Researcher: The target is a DNA-binding protein from Actinomycetes, and the site is a largely helical patch of its surface. The binder is a 92-residue minibinder.

Target sequence: MTTTVIARKWHTTAEVAQMLGYGLSKTKMLVLTGEIRSIKDGRNRRILPRWVDEYVERLAREAEEQWSA

Starting binder: MSERDREFLRLLEEDVYEEVEEFRRSGRKPLSRREERLVREFLEALRSGRGSLRELVRLFLDIQREYARNRGPAARLNAAIDERAARRFLSR

Predicted complex (target, then binder):
Amino acid sequence: MTTTVIARKWHTTAEVAQMLGYGLSKTKMLVLTGEIRSIKDGRNRRILPRWVDEYVERLAREAEEQWSA
Amino acid sequence: MSERDREFLRLLEEDVYEEVEEFRRSGRKPLSRREERLVREFLEALRSGRGSLRELVRLFLDIQREYARNRGPAARLNAAIDERAARRFLSR
């Protein structure tokens, strides 16, 4: 695996916002705080699809706890 | 206050504007008087430079908790998400 090819296999923060149905600022906040894992690439962030999946899985567990109350 | 802190606060401010716009889009109930008051308090504190980072984050979370009280399970989940993110941010 090389870094030069990975650019097409990573999501931007804006793409992740669209995937999750969040506002861009909310998604940037989650990335900045580490709630969504990312790698810095200069001024940009790169987010591997599986890190989005990990966030979604955690979110689903939290949502189930909110509903069970 | 660090540049990281300023960036976080800008994102909180932008999030509040995005939320208010979403609530005002067709089909959403308007902000309650208490929601409006809490939003105004947060934005005024940011504009005036009043308060520590921790105090400003608390004001932001007060808004999210008020939404949670008024708007059902999706808002409750959102408040939990925001609280966890804020807690993580403040712990560094």
């Amino acid at each position: 695996m090389t870094t030069t090819v990975i650019a097409r296999k990573w999501h931007t923060t804006a793409e992740v916002a669209q995937m999750l149905g969040y506002g861009l600022s909310k998604t940037k906040m989650l990335v900045l705080t580490g709630e969504i894992r990312s790698i810095k690439d200069g001024r940009n962030r790169r987010i591997l699809p599986r890190w989005v999946d990990e966030y979604v899985e955690r979110l689903a567990r939290e949502a189930e706890e909110q509903w069970s109350a | 206050m660090s540049e990281r802190d300023r960036e976080f606060l800008r994102l909180l401010e932008e999030d509040v504007y995005e939320e208010v716009e979403e609530f005002r889009r067709s089909g959403r109930k308007p902000l309650s008087r208490r929601e409006e008051r809490l939003v105004r308090e947060f934005l005024e504190a940011l504009r005036s430079g009043r308060g520590s980072l921790r105090e400003l984050v608390r004001l932001f979370l007060d808004i999210q908790r008020e939404y949670a009280r008024n708007r059902g399970p999706a808002a409750r989940l959102n408040a939990a998400i925001d609280e966890r993110a804020a807690r993580r941010f403040l712990s560094r």

How do they meet?

Modeller: Binder helix 1 lies against target S25, K28, M29 and L32, while helix 4 reaches target residues including K26, T33, E35 and E62. All structures and outcomes here are computed, with no measured affinities behind them.

Researcher: What does E14H do in binder helix 1?

Modeller: Predicted affinity is about the same. The glutamate hydrogen-bonds to target S25, whereas histidine only grazes it, suggesting that this bond contributes little. The starting binder remains the working design.

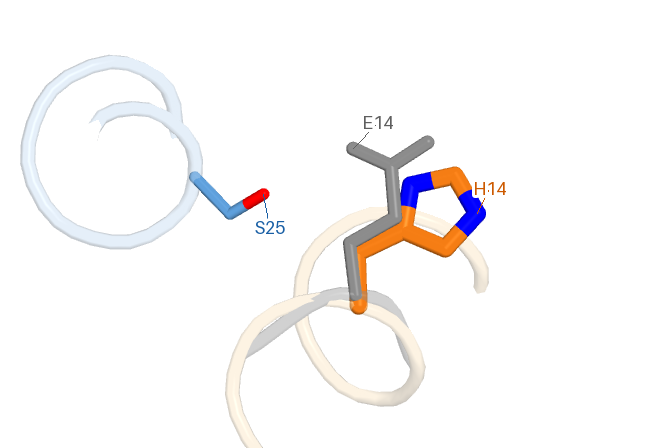
Binder E14H beside target S25, with the old side chain gray, the new one orange and the target residue blue. Each close-up shows one of several predicted models, with close polar atoms joined by dashes; the text follows the consensus of the predictions, so the two can differ.

Researcher: And E14D at the same position?

Modeller: It is predicted to be tolerated, without a gain. Aspartate keeps the charge but is one carbon shorter, and it also gives up the hydrogen bond to target S25. That bond again looks dispensable. E14 stays.

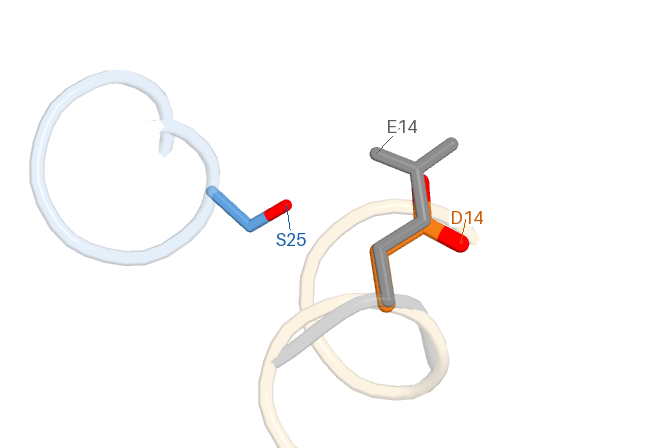
Binder E14D beside target S25.

Researcher: What about L56I in binder helix 3?

Modeller: Expected affinity hardly moves. Neither leucine nor its isomer makes lasting contact with the target, so the change in branching probably goes unfelt at the interface. The working design keeps L56.

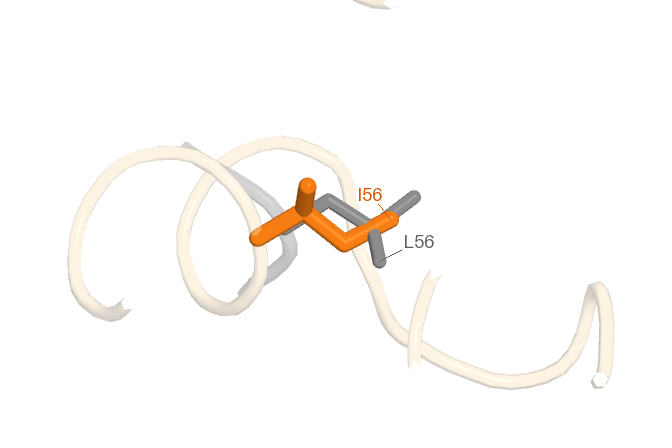
Binder L56I, with no target residue near enough to show.

Researcher: How does D82S in binder helix 4 fare?

Modeller: This variant is predicted to bind more tightly. Aspartate forms a salt bridge with target K26, which serine scarcely reaches. Instead, binder D15 and E19 pair with that lysine, and D15 also rests against target M29. A few contacts disappear, including the bond from binder E14 to target S25. Removing one acidic partner may free the lysine for a better arrangement with helix 1. S82 enters the working design.

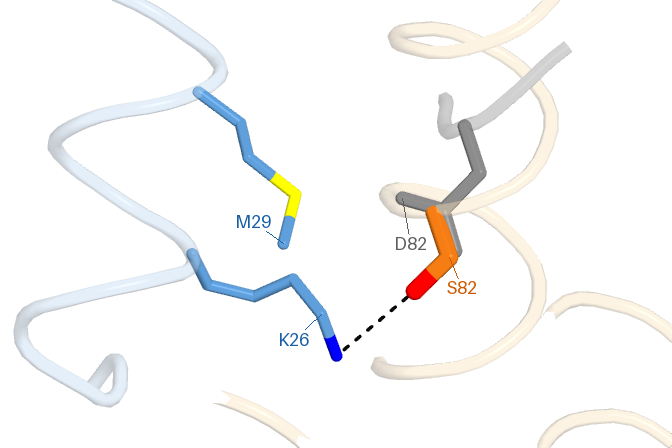
Binder D82S with target K26 and M29.

Researcher: What follows from L11A in binder helix 1?

Modeller: It is expected to reduce affinity sharply. Leucine nestles against target K28, M29 and L32, while alanine's methyl group only brushes them. The lost hydrophobic packing probably outweighs the contacts gained elsewhere with target T33 and E35. L11 is retained.

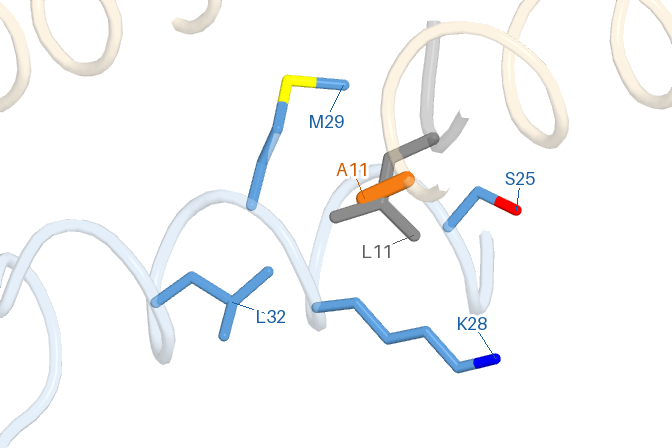
Binder L11A with target S25, K28, M29 and L32.

Researcher: And L77R in binder helix 4?

Modeller: That replacement is predicted to be advantageous. Leucine hardly reaches target Y22, but arginine lies against it. Its long chain and flat, charged tip suit an aromatic neighbour, which may explain the gain. The working design becomes D82S+L77R.

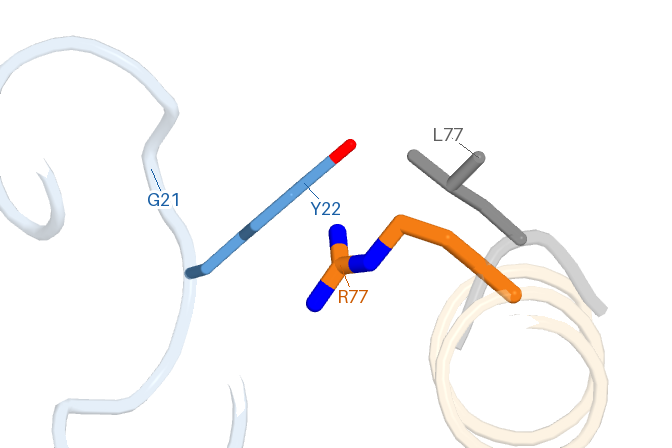
Binder L77R with target G21 and Y22.

Researcher: What happens with R77Q there?

Modeller: The variant is predicted to bind more weakly. Glutamine, shorter and neutral, makes only glancing contact with target Y22, and binder L11 and D15 each lose an interaction with target S25. This fits a useful role for arginine against the ring, and R77 stays.

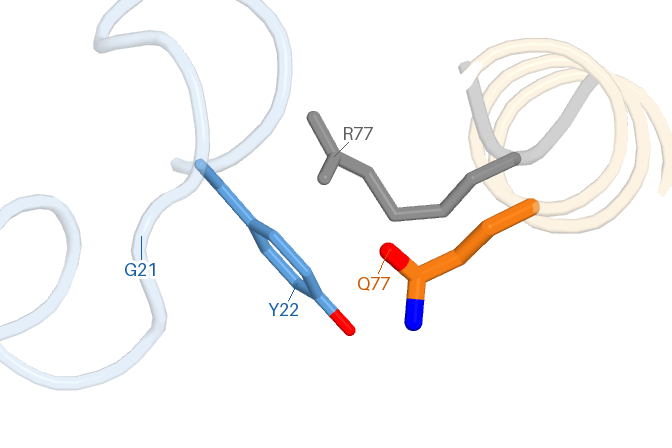
Binder R77Q with target G21 and Y22.

Researcher: How about R84K, farther along binder helix 4?

Modeller: It is expected to reduce affinity. Lysine preserves the salt bridges to target E35 and E62 and avoids arginine's close approach to the like-charged target R58, so the local contacts do not explain the loss. Nearby, binder R88 trades a hydrogen bond to the backbone of target G34 for a salt bridge with target E35, which might matter. R84 is kept.

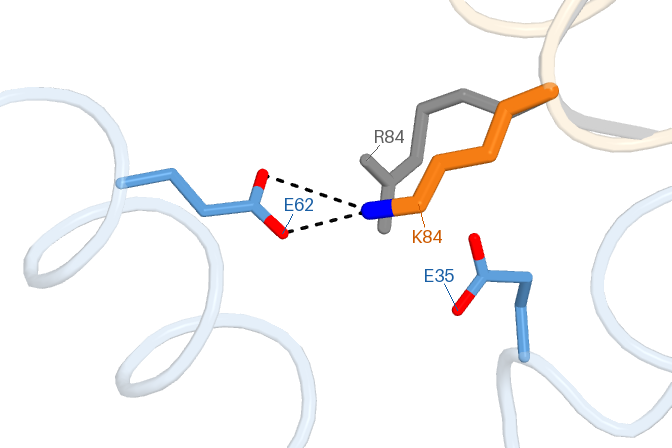
Binder R84K with target E35 and E62.

Researcher: What does N78W do in the same helix?

Modeller: It is predicted to be severely damaging. Asparagine sits against target K26, and tryptophan touches both that residue and target Y22. However, binder I81 loses its contact with the lysine, and binder E18 loses its hydrogen bond to the backbone of target L24. The bulky ring may shift how both helices settle. N78 remains.

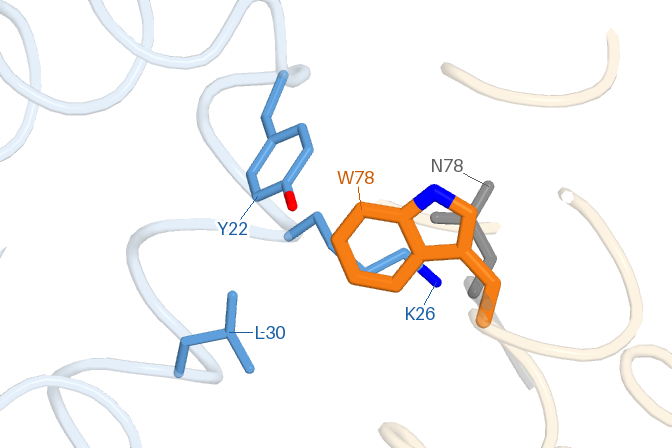
Binder N78W with target Y22, K26 and L30, the old binder superimposed on the new pose.

Researcher: And F89I, near the end of binder helix 4?

Modeller: This one is expected to enhance affinity. Both side chains lean on target T33, and binder R84 gains packing against target E35. The smaller, branched isoleucine may let this end of the helix seat better, though the contacts offer only a hint. The working design is now D82S+L77R+F89I.

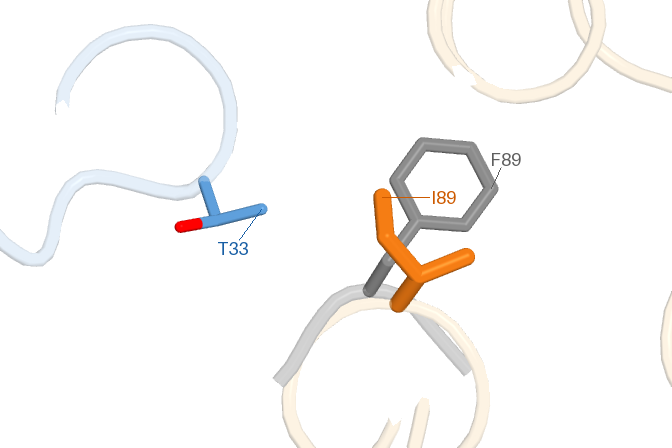
Binder F89I beside target T33.

Researcher: What comes of E18R in binder helix 1?

Modeller: Predicted binding is essentially unchanged. Glutamate hydrogen-bonds to target S25 and to the backbone of target L24 and S25, whereas arginine simply rests against that leucine. The new packing may offset the lost bonds, or those bonds may be worth little. E18 stays.

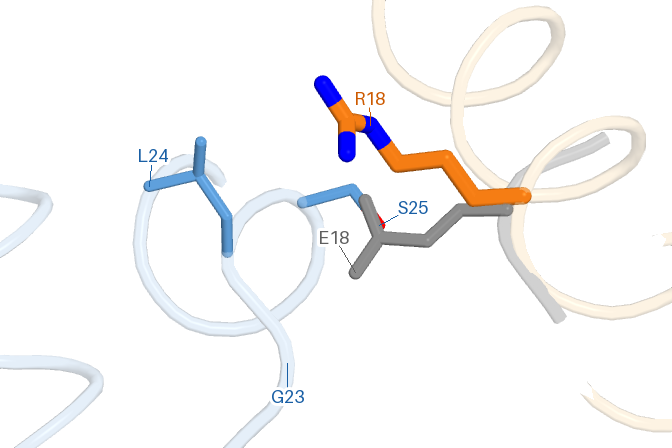
Binder E18R with target G23, L24 and S25.

Researcher: And D15R, one turn earlier?

Modeller: The variant is predicted to bind far more weakly. Aspartate hydrogen-bonds to target S25 and forms a salt bridge with target K26. Arginine touches both, along with target M29, but makes neither polar interaction and puts a positive charge beside the lysine. That mismatch probably contributes, as may the lost bridge from binder E14 to target K28. D15 is retained.

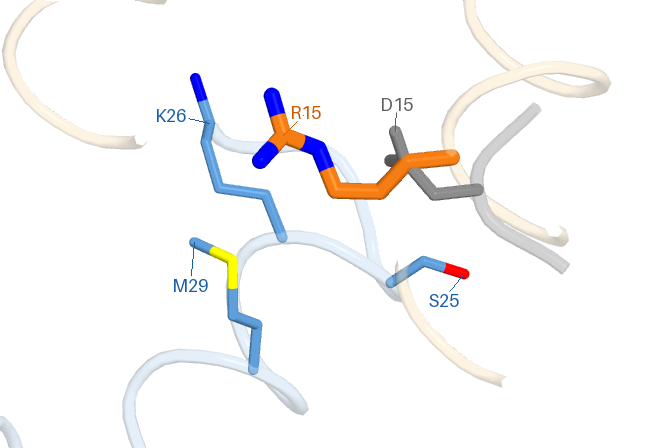
Binder D15R with target S25, K26 and M29.

Researcher: How does N78Q in binder helix 4 turn out?

Modeller: It is predicted to be damaging. Glutamine hydrogen-bonds to target K26 where asparagine only touches it, but binder D15 loses its hold on target S25, and binder E14 its bridge to target K28. As with tryptophan, a larger residue here seems to disturb neighbouring contacts. The working design keeps N78.

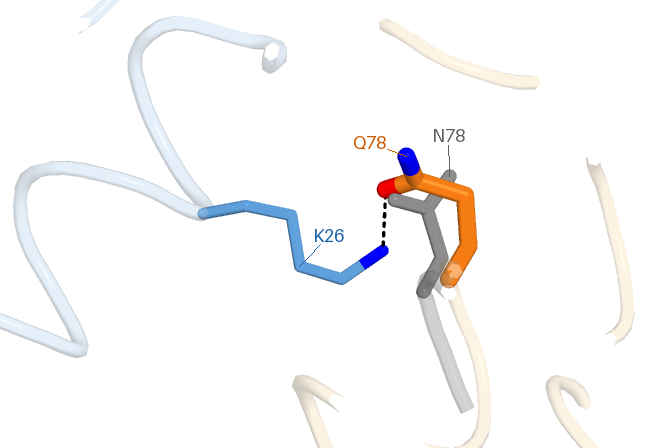
Binder N78Q beside target K26.

Researcher: What about L11D in binder helix 1?

Modeller: A large drop in affinity is expected. In the working design, leucine fits against target S25, K28 and M29. The aspartate variant cannot be placed reliably on the target, so its contacts are unknown. Together with the alanine result, this suggests a need for hydrophobic bulk here. L11 stays.

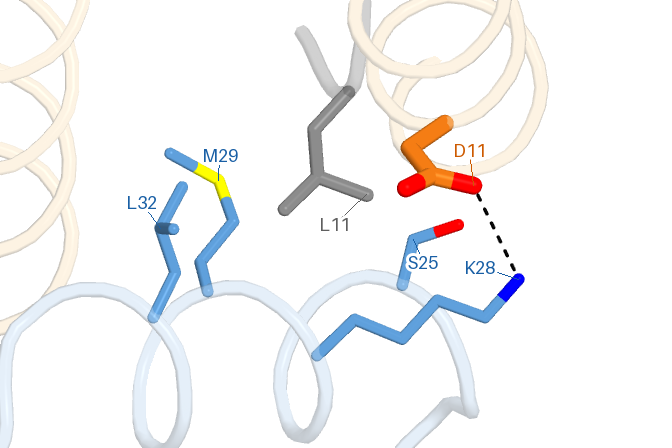
Binder L11D with target S25, K28, M29 and L32.

Researcher: And E19L in that helix?

Modeller: Weaker binding is predicted. Glutamate forms a salt bridge with target K26, while leucine finds no stable partner on the target. Binder E18 also loses its bonds to the target backbone. The missing charge pair is a likely cause, and E19 is kept.

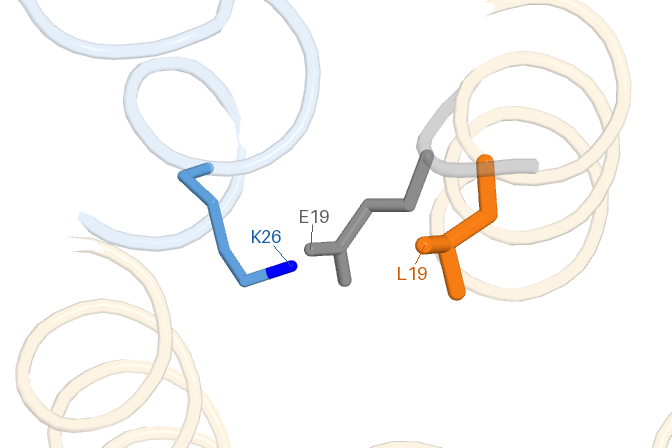
Binder E19L beside target K26.

Researcher: What does R77M do in binder helix 4?

Modeller: It is expected to reduce affinity. Methionine lies against target Y22 just as arginine does, so touching the ring is apparently not enough. Arginine's advantage over leucine, glutamine and methionine may come from attraction between its positive charge and the aromatic ring. R77 remains.

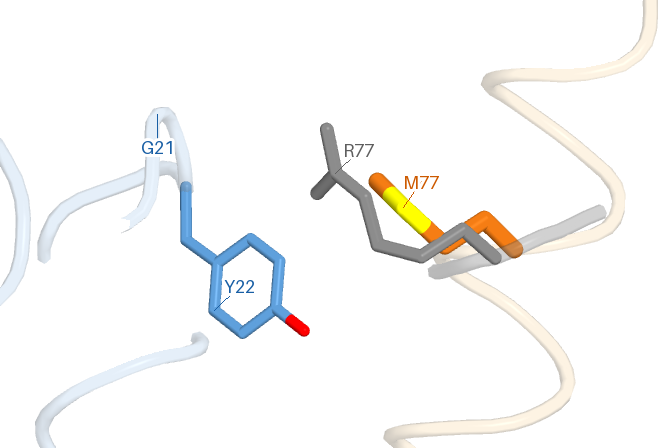
Binder R77M with target G21 and Y22.

Researcher: How about R88D in the same helix?

Modeller: This variant is predicted to bind more weakly. In the working design, arginine hydrogen-bonds to the backbone of target T33 and lies against target T33 and E35. Aspartate keeps only the threonine packing, and its charge may repel the glutamate. Binder R84 also loses its bridge to target E62, and binder I89 its contact with target T33. R88 stays.

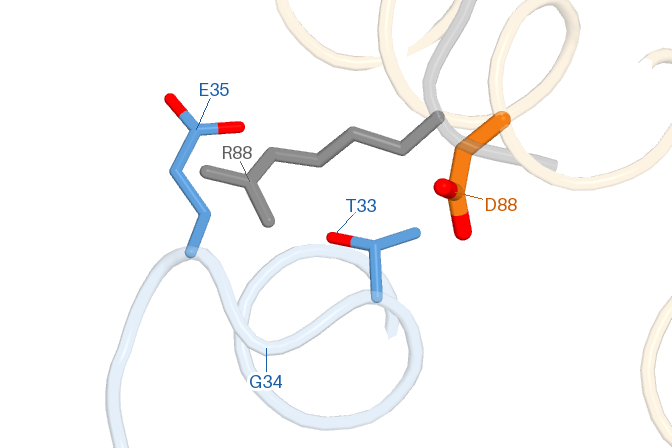
Binder R88D with target T33, G34 and E35.

Researcher: What is the effect of D15E in binder helix 1?

Modeller: It is predicted to be highly damaging. Glutamate retains the hydrogen bond to target S25, the bridge to target K26 and the contact with target M29. The losses lie mostly around it: binder E19 parts from target K26, binder F60 from target M29, and binder E18 from the backbone of target L24. One extra carbon may be enough to distort this network. D15 is kept.

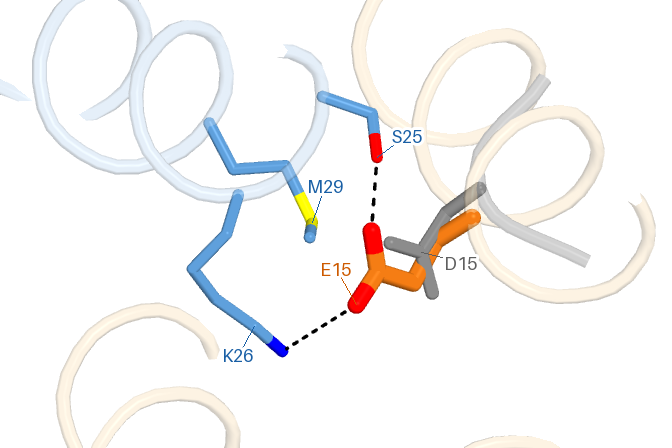
Binder D15E with target S25, K26 and M29.

Researcher: And F8Y, earlier in that helix?

Modeller: The replacement is predicted to be tolerated, with no clear change. Either ring rests on target L32, and the added hydroxyl gains no hydrogen bond to the target. F8 stays.

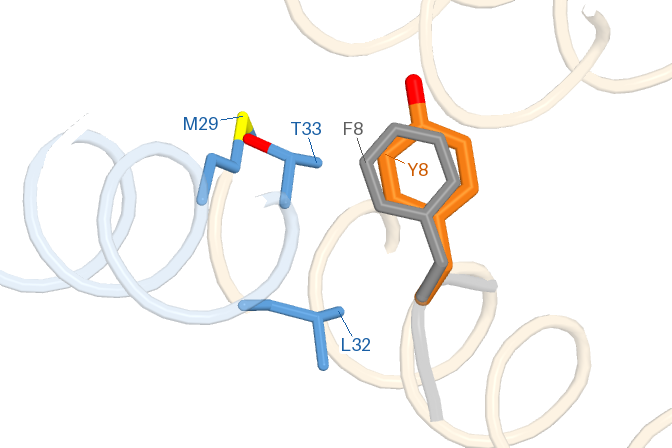
Binder F8Y with target M29, L32 and T33.

Researcher: Which design comes out best overall?

Modeller: D82S+L77R+F89I, which is predicted to bind far more tightly than the starting binder and has a confidently modelled interface.

Final sequence: MSERDREFLRLLEEDVYEEVEEFRRSGRKPLSRREERLVREFLEALRSGRGSLRELVRLFLDIQREYARNRGPAARRNAAISERAARRILSR

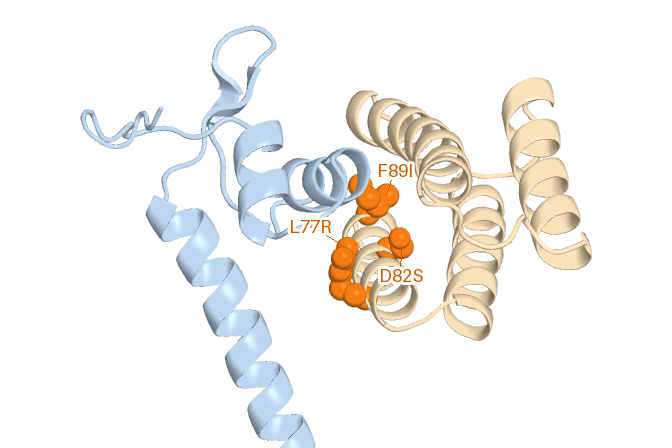
The final complex, with the target pale blue, the binder pale orange, and the side chains from D82S+L77R+F89I as orange spheres.

Researcher: What does this target want from a binder?

Modeller: On binder helix 1, the predictions favor hydrophobic bulk at L11, against target K28 and M29, and acidic residues at D15 and E19 around target K26. Position 15 appears to need aspartate's short reach as well as its charge.

On binder helix 4, they favor serine over a potentially competing aspartate at 82, a compact asparagine at 78, and isoleucine over phenylalanine at 89. Arginine is preferred at 77 beside target Y22, at 84 between target E35 and E62, and at 88 by the backbone of target T33. Binder positions 8, 14, 18 and 56 accept the replacements tried, without benefit.

The predictions argue against shrinking or charging binder L11, lengthening D15 or reversing its charge, removing the acid at E19, enlarging N78, or replacing those three arginines. Even a replacement that keeps its own contacts can lower predicted affinity, apparently by unsettling those of its neighbours.